# Antibody Fv replacements against a DUF1858 domain-containing protein

The target was a DUF1858 domain-containing protein from a Candidatus Woesearchaeota archaeon.

Target sequence: MENEPKIKANKGMSFFELIEKFPQSTEILQNNGLHCMGCMMAKVESVEQGCKMHGMDDAQIDKMIEEINGEVPNKKTDN

Starting Fv, numbered sequentially along each chain: VH: EVQLLESGGDLIQPGGSLRLSCAASGVTVSDYYMSWVRQAPGKGLEWVSIILVSGTIFYADSVKGRFTISRDNSKNTLYLQMHSLRAEDTAVYYCARNTFFPGMDVWGKGTTVTVSS VL: DIVMTQSPSFLSASVGDRVTITCRASQGIYSALAWYQQKPGKAPKLLIQAASTLQSGVPSRFSGSGSGTEFTLTISSLQPEDFATYYCQQSFDTPFTFGQGTKVEIK

Modelled complex:
């Protein structure tokens, strides 16, 4: 593990895949209003697609992904 | 303002075919999950089909193999192609935009399909 | 298929009453539940999704609660425009089944 590149979360993953590989993502997703992650949609839709349907733009999606990866920018984002 | 307008409902004999259209304005159909829901006279609501943003499609068992949901992004229109129609398909058919959850937050006015001899 | 059972099927009430409608799922669905209002001759209107999230433009007298298999729609003080049929719908797995409906009428 230490000798391999770490997999990072990305917006092309499904929600199911994201939650499975990055359990800390569950709370971050809920804080962005993306709850109900156990449903069928979570297995078939990418994070990017679901977030866009939720009304998030590319910058908001990228910030959420950075937060999941532990890469918190110094700027604050309004909703 | 987001609006959905269904058309194509008609009186048709059993075994017939019909295509319903749902013209959308104020929203890009391909950006949302879209559903068809029907309601038989005096009865409750029945979900029929959904198409996801990815293009993945699901159907109710009662229509599987007979109905096809599709969209034409250049016309911003959702379709329901119906074949082998039966009396129990008689209903008002609603087009709806789904949210992520996926509740249906925008509905059309409905179009009436009557399947009768 | 997940069966959604509403209770009661019919309810008679007066303006100002507190109204409670229950929806029971045949299996656990977490919070994947929506509530709709439908008036005669009209399309349904989404009131609540994700069990408790009130939709924009829906009056605050409407509230939803529950998770798992038991869900409740509450109207805290019934208004004349609230006489309608109410449906729950699960969104956990296809087919996305509705309850049979609850008709709320004037007493």
């Amino acid at each position: 593990m230490e000798n391999e590149p770490k997999i990072k979360a990305n917006k092309g993953m499904s929600f199911f895949e994201l939650i499975e590989k990055f359990p800390q993502s569950t709370e971050i997703l809920q804080n962005n209003g993306l709850h109900c992650m156990g449903c069928m949609m979570a297995k078939v839709e990418s994070v990017e697609q679901g977030c866009k349907m939720h009304g998030m733009d590319d910058a908001q999606i990228d910030k959420m992904i950075e937060e999941i990866n532990g890469e918190v920018p110094n700027k604050k984002t309004d909703n | 303002e987001v609006q959905l307008l269904e058309s194509g409902g008609d009186l048709i004999q059993p075994g017939g075919s019909l295509r319903l259209s749902c013209a959308a304005s104020g929203v890009t159909v391909s950006d949302y999950y879209m559903s068809w829901v029907r309601q038989a006279p005096g009865k409750g609501l029945e979900w029929v089909s959904i198409i996801l943003v990815s293009g993945t499609i699901f159907y109710a068992d009662s229509v599987k193999g007979r109905f096809t949901i599709s969209r034409d992004n250049s016309k911003n229109t959702l379709y329901l192609q119906m074949h082998s129609l039966r009396a129990e398909d008689t209903a008002v058919y609603y087009c709806a935009r789904n949210t992520f959850f996926p509740g249906m937050d925008v509905w059309g006015k409905g179009t009436t399909v009557t399947v009768s001899s | 298929d997940i069966v959604m059972t509403q209770s009661p099927s019919f309810l008679s009430a007066s303006v100002g009453d507190r109204v409670t409608i229950t929806c029971r799922a045949s299996q656990g669905i977490y919070s994947a539940l929506a509530w709709y209002q439908q008036k005669p001759g009209k399309a349904p209107k989404l009131l609540i999704q994700a069990a408790s999230t009130l939709q924009s433009g829906v009056p605050s007298r409407f509230s939803g609660s529950g998770s798992g298999t038991e869900f409740t729609l509450t109207i805290s003080s019934l208004q004349p425009e609230d006489f309608a049929t109410y449906y729950c719908q699960q969104s956990f797995d296809t087919p996305f089944t509705f309850g049979q409906g609850t008709k709320v009428e004037i007493k």

All structures and binding outcomes here were computed, and none was measured.

## Round 1: VH S54L

S54L put a larger, nonpolar side chain in CDR-H2. The starting Fv had no reliable placement on the target, so VH Ser54 had no assignable partners. With S54L in place, the binder was predicted to underperform the start. It also lacked a reliable placement, leaving the drop unexplained, and was discarded.

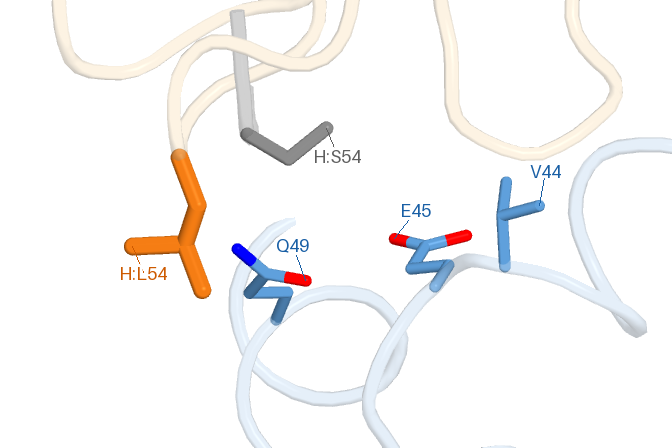
VH S54L near target Val44, Glu45 and Gln49, with the old side chain gray, the new one orange and target residues blue. Dashes in these pictures mark polar contacts in a single prediction; only those that persist from model to model count as bonds in the text.

## Round 2: VH P102L and VL S31D

These replacements exchanged a CDR-H3 proline for leucine and added negative charge to CDR-L1, again at positions without known contacts. The variant's predicted affinity seemed about the same as the start's. Its binding mode stayed unresolved, and neither replacement was kept.

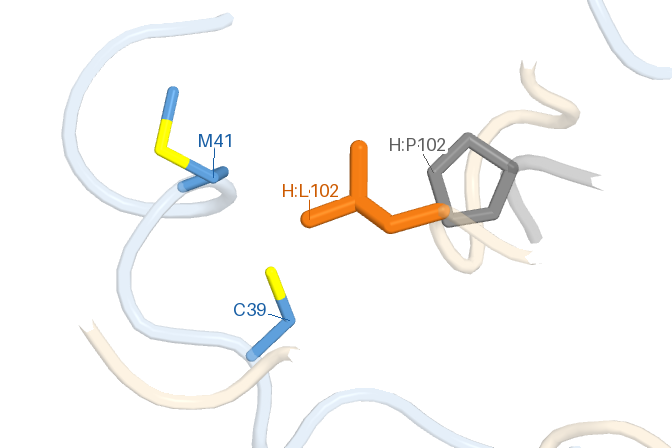
VH P102L near target Cys39 and Met41.

## Round 3: VH L52Y and VL S91W

Aromatic rings replaced VH Leu52 in CDR-H2 and VL Ser91 in CDR-L3, whose partners were likewise unknown. In this model, the pair appeared to leave the binder worse at binding. No dependable complex emerged to show why, so the start remained the working design.

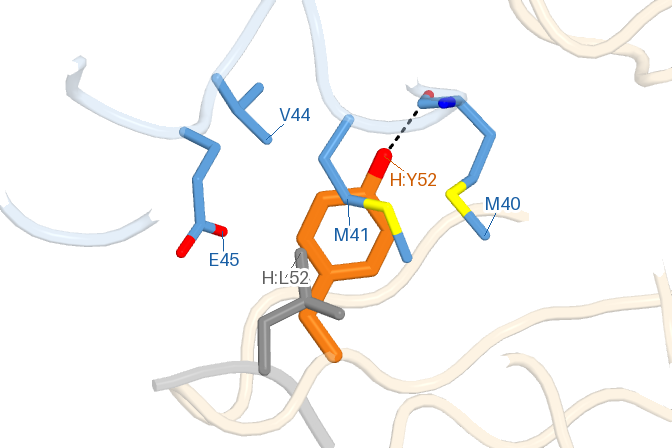
VH L52Y near target Met40, Met41, Val44 and Glu45.

## Round 4: VH V53R, VL S31D and VL S91T

An arginine in CDR-H2 was combined with an aspartate in CDR-L1 and a threonine in CDR-L3. None of the old residues had defined contacts.

The variant was predicted to bind better and became the working design. VH Arg53 now hydrogen-bonded to target Gln49 and lay against it and Met53, while neither VL replacement touched the target consistently. Arginine's reach and polar tip plausibly helped anchor the Fv, though its contribution was not isolated.

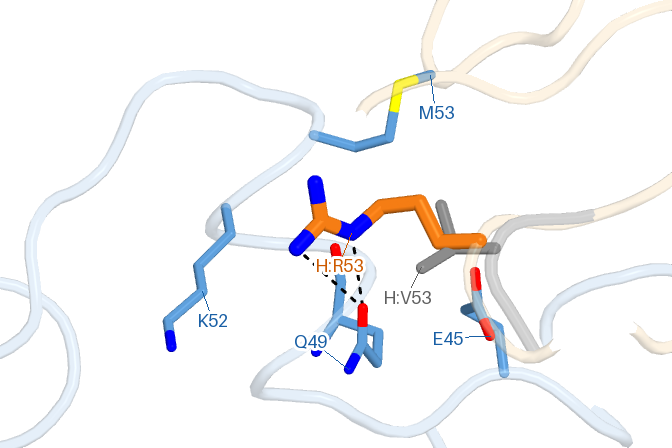
VH V53R near target Glu45, Gln49, Lys52 and Met53.

## Round 5: VH N98L and VL F92N

VH Asn98 in CDR-H3 had grazed target Met53, and VL Phe92 in CDR-L3 had brushed target Gly38, Cys39 and Met40. With N98L and F92N in place, the binder was predicted to underperform the working design. The model could no longer place it reliably, which such light contacts did little to explain. Both replacements were dropped.

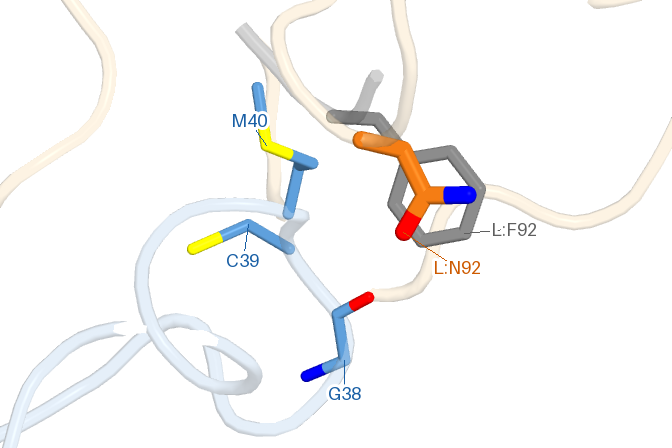
VL F92N near target Gly38, Cys39 and Met40.

## Round 6: VL T91W and F92N

Here F92N was paired with a tryptophan next door. VL Thr91 had no lasting target contact, and VL Phe92 only skimmed target Gly38 to Met40. The variant's computed affinity seemed lower than the working design's, and it was set aside.

Both new residues formed backbone hydrogen bonds with target Met40. VL Trp91 also met target Met41, and VL Asn92 bonded to the target Gly38 backbone. However, VH Arg53 lost its bond to target Gln49, VH Phe100 left target Leu34, and VH Pro102 shifted from target Met41 to Cys36 and Cys39. The VH losses may have outweighed the VL gains.

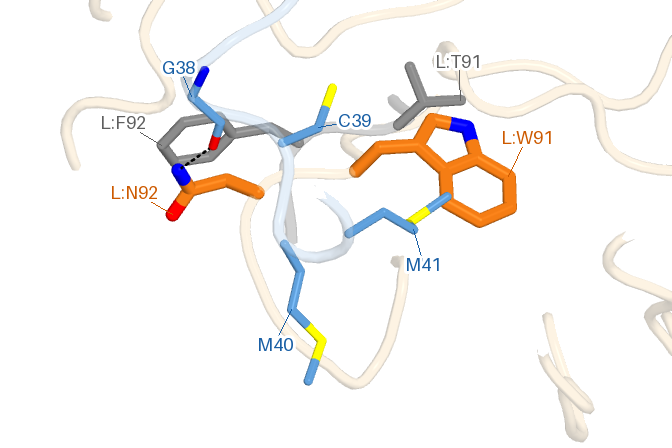
VL T91W and F92N near target Gly38, Cys39, Met40 and Met41.

## Round 7: VH Y33W and F101P

VH Tyr33 in CDR-H1 had touched target Met41, Glu45 and Met53, hydrogen-bonding to Glu45. VH Phe101 in CDR-H3 had rested on target His35 and His54. In this model, Y33W with F101P appeared to leave the binder better at binding, and both were carried forward.

VH Trp33 covered target Met40, Met41, Val44 and Glu45 and kept the hydrogen bond. VH Pro101 settled against target Gly33, Leu34 and Cys36, while VH Arg53 gained a salt bridge to target Glu45. The broader indole probably suited the nonpolar helical surface, and proline may have stiffened CDR-H3, but their effects could not be separated.

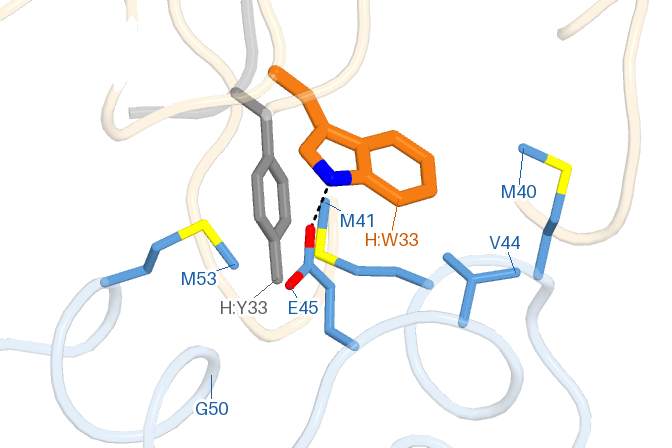
VH Y33W near target Met40, Met41, Val44, Glu45, Gly50 and Met53.

## Round 8: VL F92I and F96L

Two CDR-L3 rings became aliphatic side chains. VL Phe92 had lain against target Gly38 and made a backbone hydrogen bond with Met40, a residue that VL Phe96 also touched. The variant was predicted to bind worse and was not kept.

VL Ile92 preserved its predecessor's contacts, but VL Leu96 made no lasting ones. VH Leu52 also left target Met40, and VH Trp33 left target Val44. New hydrogen bonds from VH Ser54 to target Glu45 apparently did not offset this thinner nonpolar cover.

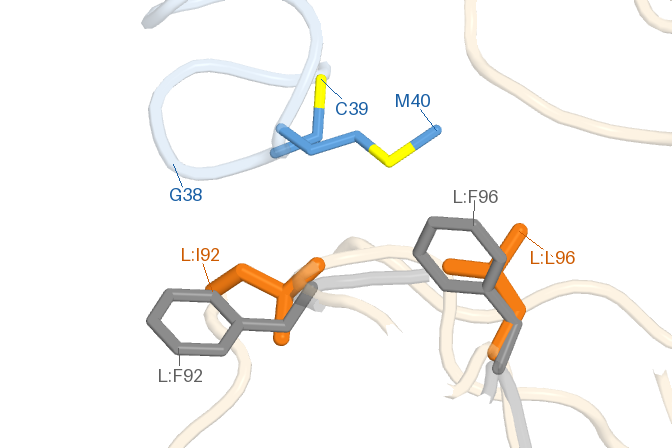
VL F92I and F96L near target Gly38, Cys39 and Met40.

## Round 9: VH Y32W, VL D93W and VL T94F

Large aromatics replaced VH Tyr32, which lay on target Met53, and VL Asp93 and Thr94, which respectively grazed and pressed against target Met40. With these in place, the binder was predicted to underperform the working design by a wide margin, and they were dropped. No reliable complex remained. Crowding was a possible cause, though no single ring could be blamed.

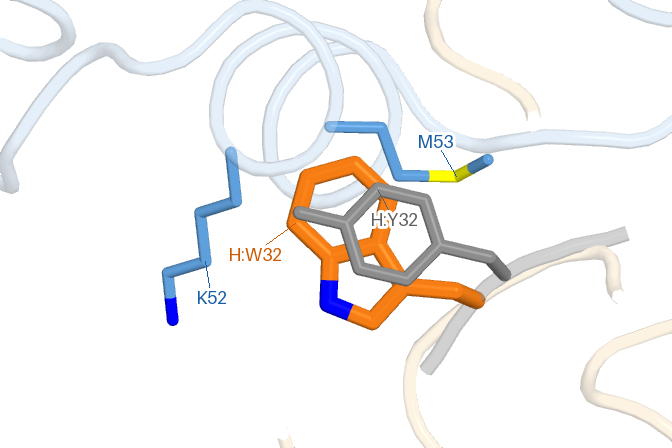
VH Y32W near target Lys52 and Met53.

## Round 10: VH R53S and F100Q

VH Arg53 had contacted target Gln49 and formed the salt bridge with Glu45. VH Phe100 in CDR-H3 had nestled among target Phe15, Leu34, Cys36, Met41, Ala42 and Gly50, its backbone hydrogen-bonded to His54. The variant's predicted affinity seemed far lower, so the working design stood.

VH Ser53 still touched target Gln49 but offered Glu45 only a hydrogen bond. VH Gln100 kept the backbone bond, yet otherwise lay only against target Met53. Vacating a hydrophobic pocket and removing a charge pair probably both hurt.

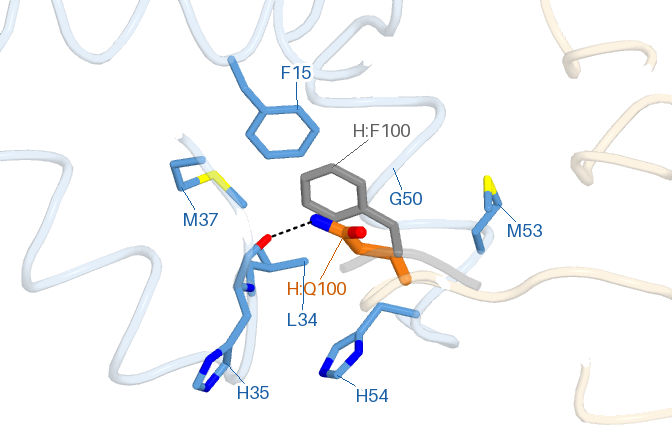
VH F100Q near target Phe15, Leu34, His35, Met37, Gly50, Met53 and His54.

## Round 11: VL Y30V

VL Tyr30 in CDR-L1 had rested against target Met37 and Gly38. In this model, Y30V appeared to leave the binder better at binding, and it joined the working design.

VL Val30 kept those contacts. Beside it, VL Asp31 reached target Cys36 and hydrogen-bonded to the Gly38 backbone, and VL Ala32 met target Gly38. The smaller side chain probably let CDR-L1 approach this target loop more closely, although VH Phe100 and Pro101 lost contact with target Cys36.

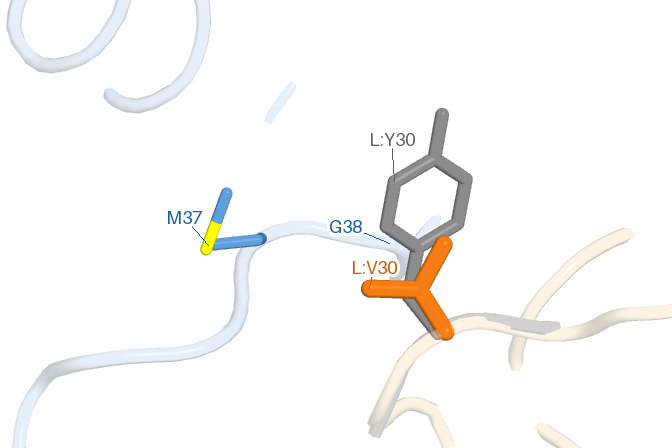
VL Y30V near target Met37 and Gly38.

## Round 12: VH F100T, VH P101Q and VL T94Q

Polar residues replaced VH Phe100 in its pocket and VH Pro101 against target Gly33 and Leu34. Glutamine also replaced VL Thr94, by now only brushing target Met40. The variant was predicted to bind far worse and was discarded. It had no dependable placement. As in round 10, losing the buried ring was a likely contributor, but other replacements accompanied it.

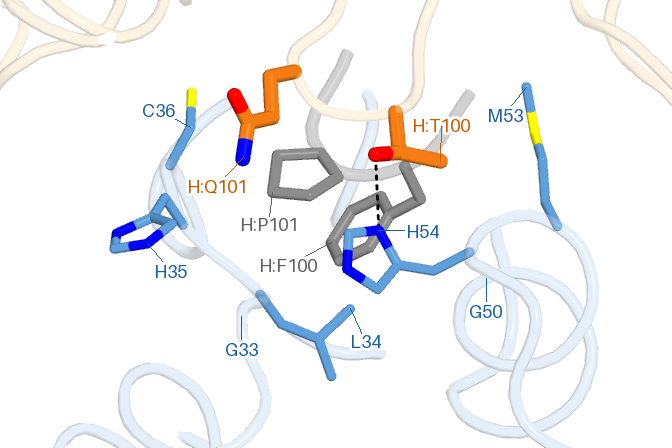
VH F100T and P101Q near target Gly33, Leu34, His35, Cys36, Gly50, Met53 and His54.

## Round 13: VH W33Y and VL D93M

VH Trp33 had spanned target Met40, Met41, Val44 and Glu45, whereas VL Asp93 only grazed target Met40. With W33Y and D93M in place, the binder was predicted to fall far short of the working design, which was retained. The model could not settle on a complex. Tryptophan's extensive contacts made its removal the likelier cause.

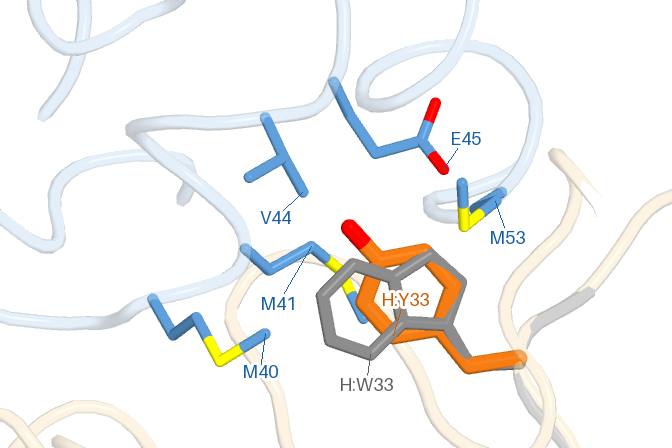
VH W33Y, overlaid on the earlier design's pose, near target Met40, Met41, Val44, Glu45 and Met53.

## Round 14: VL T91W and F92N

The round 6 pair returned in a design that now carried VH Trp33, VH Pro101 and VL Val30. VL Thr91 had a backbone hydrogen bond with target Met40, and VL Phe92 lay against target Gly38. The variant's computed affinity seemed higher, and both replacements were adopted.

VL Trp91 preserved the backbone bond, and VL Asn92 hydrogen-bonded to the target Gly38 backbone, which glycine leaves accessible. This time no VH contacts were lost, suggesting that the intervening replacements let the Fv accommodate the pair.

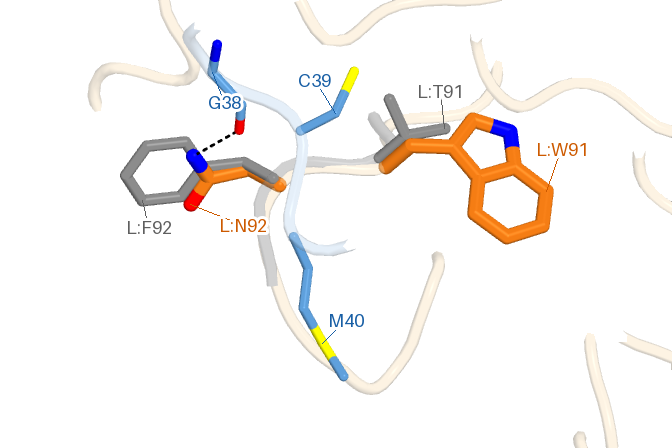
VL T91W and F92N near target Gly38, Cys39 and Met40.

## Round 15: VH W33Y, VH P102G and VL N92Y

VH Trp33 had covered target Met40, Met41, Val44 and Glu45, VH Pro102 had touched target Cys39 and Met41, and VL Asn92 had bonded to target Gly38. In this model, the three replacements appeared to leave the binder far worse at binding, and none was kept.

VH Tyr33 still hydrogen-bonded to target Glu45 but missed Met40 and Val44, and VH Gly102 made no lasting contact. VL Tyr92 traded the target Gly38 bond for packing and a backbone bond with Met40. VH Thr99 and Pro101 also lost target contacts, suggesting that glycine loosened CDR-H3.

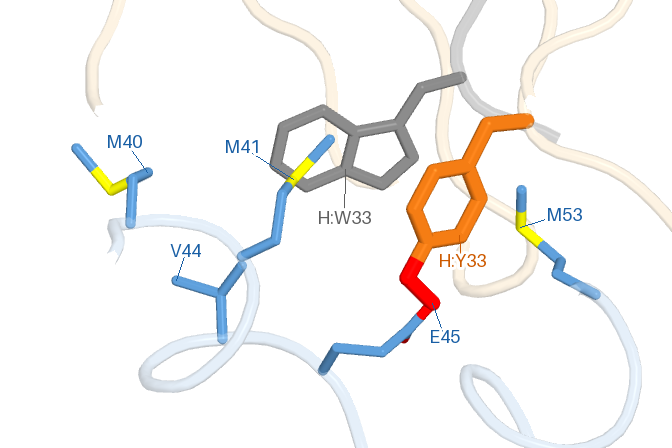
VH W33Y near target Met40, Met41, Val44, Glu45 and Met53.

## The resulting design

The round 14 design was the best overall, with a confidently modelled interface and far better predicted binding than the start. It carried VH Y33W, V53R and F101P, and VL Y30V, S31D, S91W and F92N.

Final Fv: VH: EVQLLESGGDLIQPGGSLRLSCAASGVTVSDYWMSWVRQAPGKGLEWVSIILRSGTIFYADSVKGRFTISRDNSKNTLYLQMHSLRAEDTAVYYCARNTFPPGMDVWGKGTTVTVSS VL: DIVMTQSPSFLSASVGDRVTITCRASQGIVDALAWYQQKPGKAPKLLIQAASTLQSGVPSRFSGSGSGTEFTLTISSLQPEDFATYYCQQWNDTPFTFGQGTKVEIK

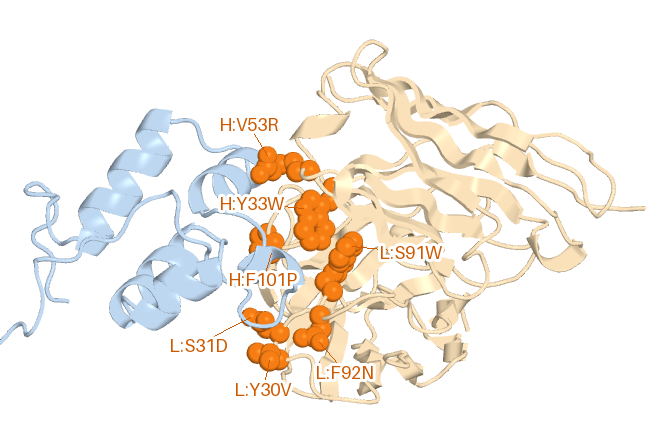
The final complex, with the target pale blue, the binder pale orange and side chains that differ from the start as orange spheres.

## What the predictions favor

The predictions favored hydrophobic anchors with polar partners nearby. VH Phe100 filled the pocket lined by target Phe15, Leu34, Met41, Ala42 and Gly50. VH Trp33 covered target Met40, Met41 and Val44 and joined positively charged VH Arg53 at target Glu45. Prolines at VH 101 and 102 fitted the target loop, while VH Phe58 and VL Phe96 supplied rings against target Met40.

Around target Gly38, the preference was for a compact residue at VL 30 and backbone hydrogen-bond partners such as VL Asp31 and Asn92. VL Trp91 with Asn92 helped only after the other replacements were in place.

Changes to avoid were polar residues at VH 100, tyrosine in place of VH Trp33, removal of the VH 53 charge or the CDR-H3 prolines, leucine at VL 96, and combined extra bulk at VH 32, VL 93 and VL 94. Each was tested alongside other replacements, so its individual cost remained an inference.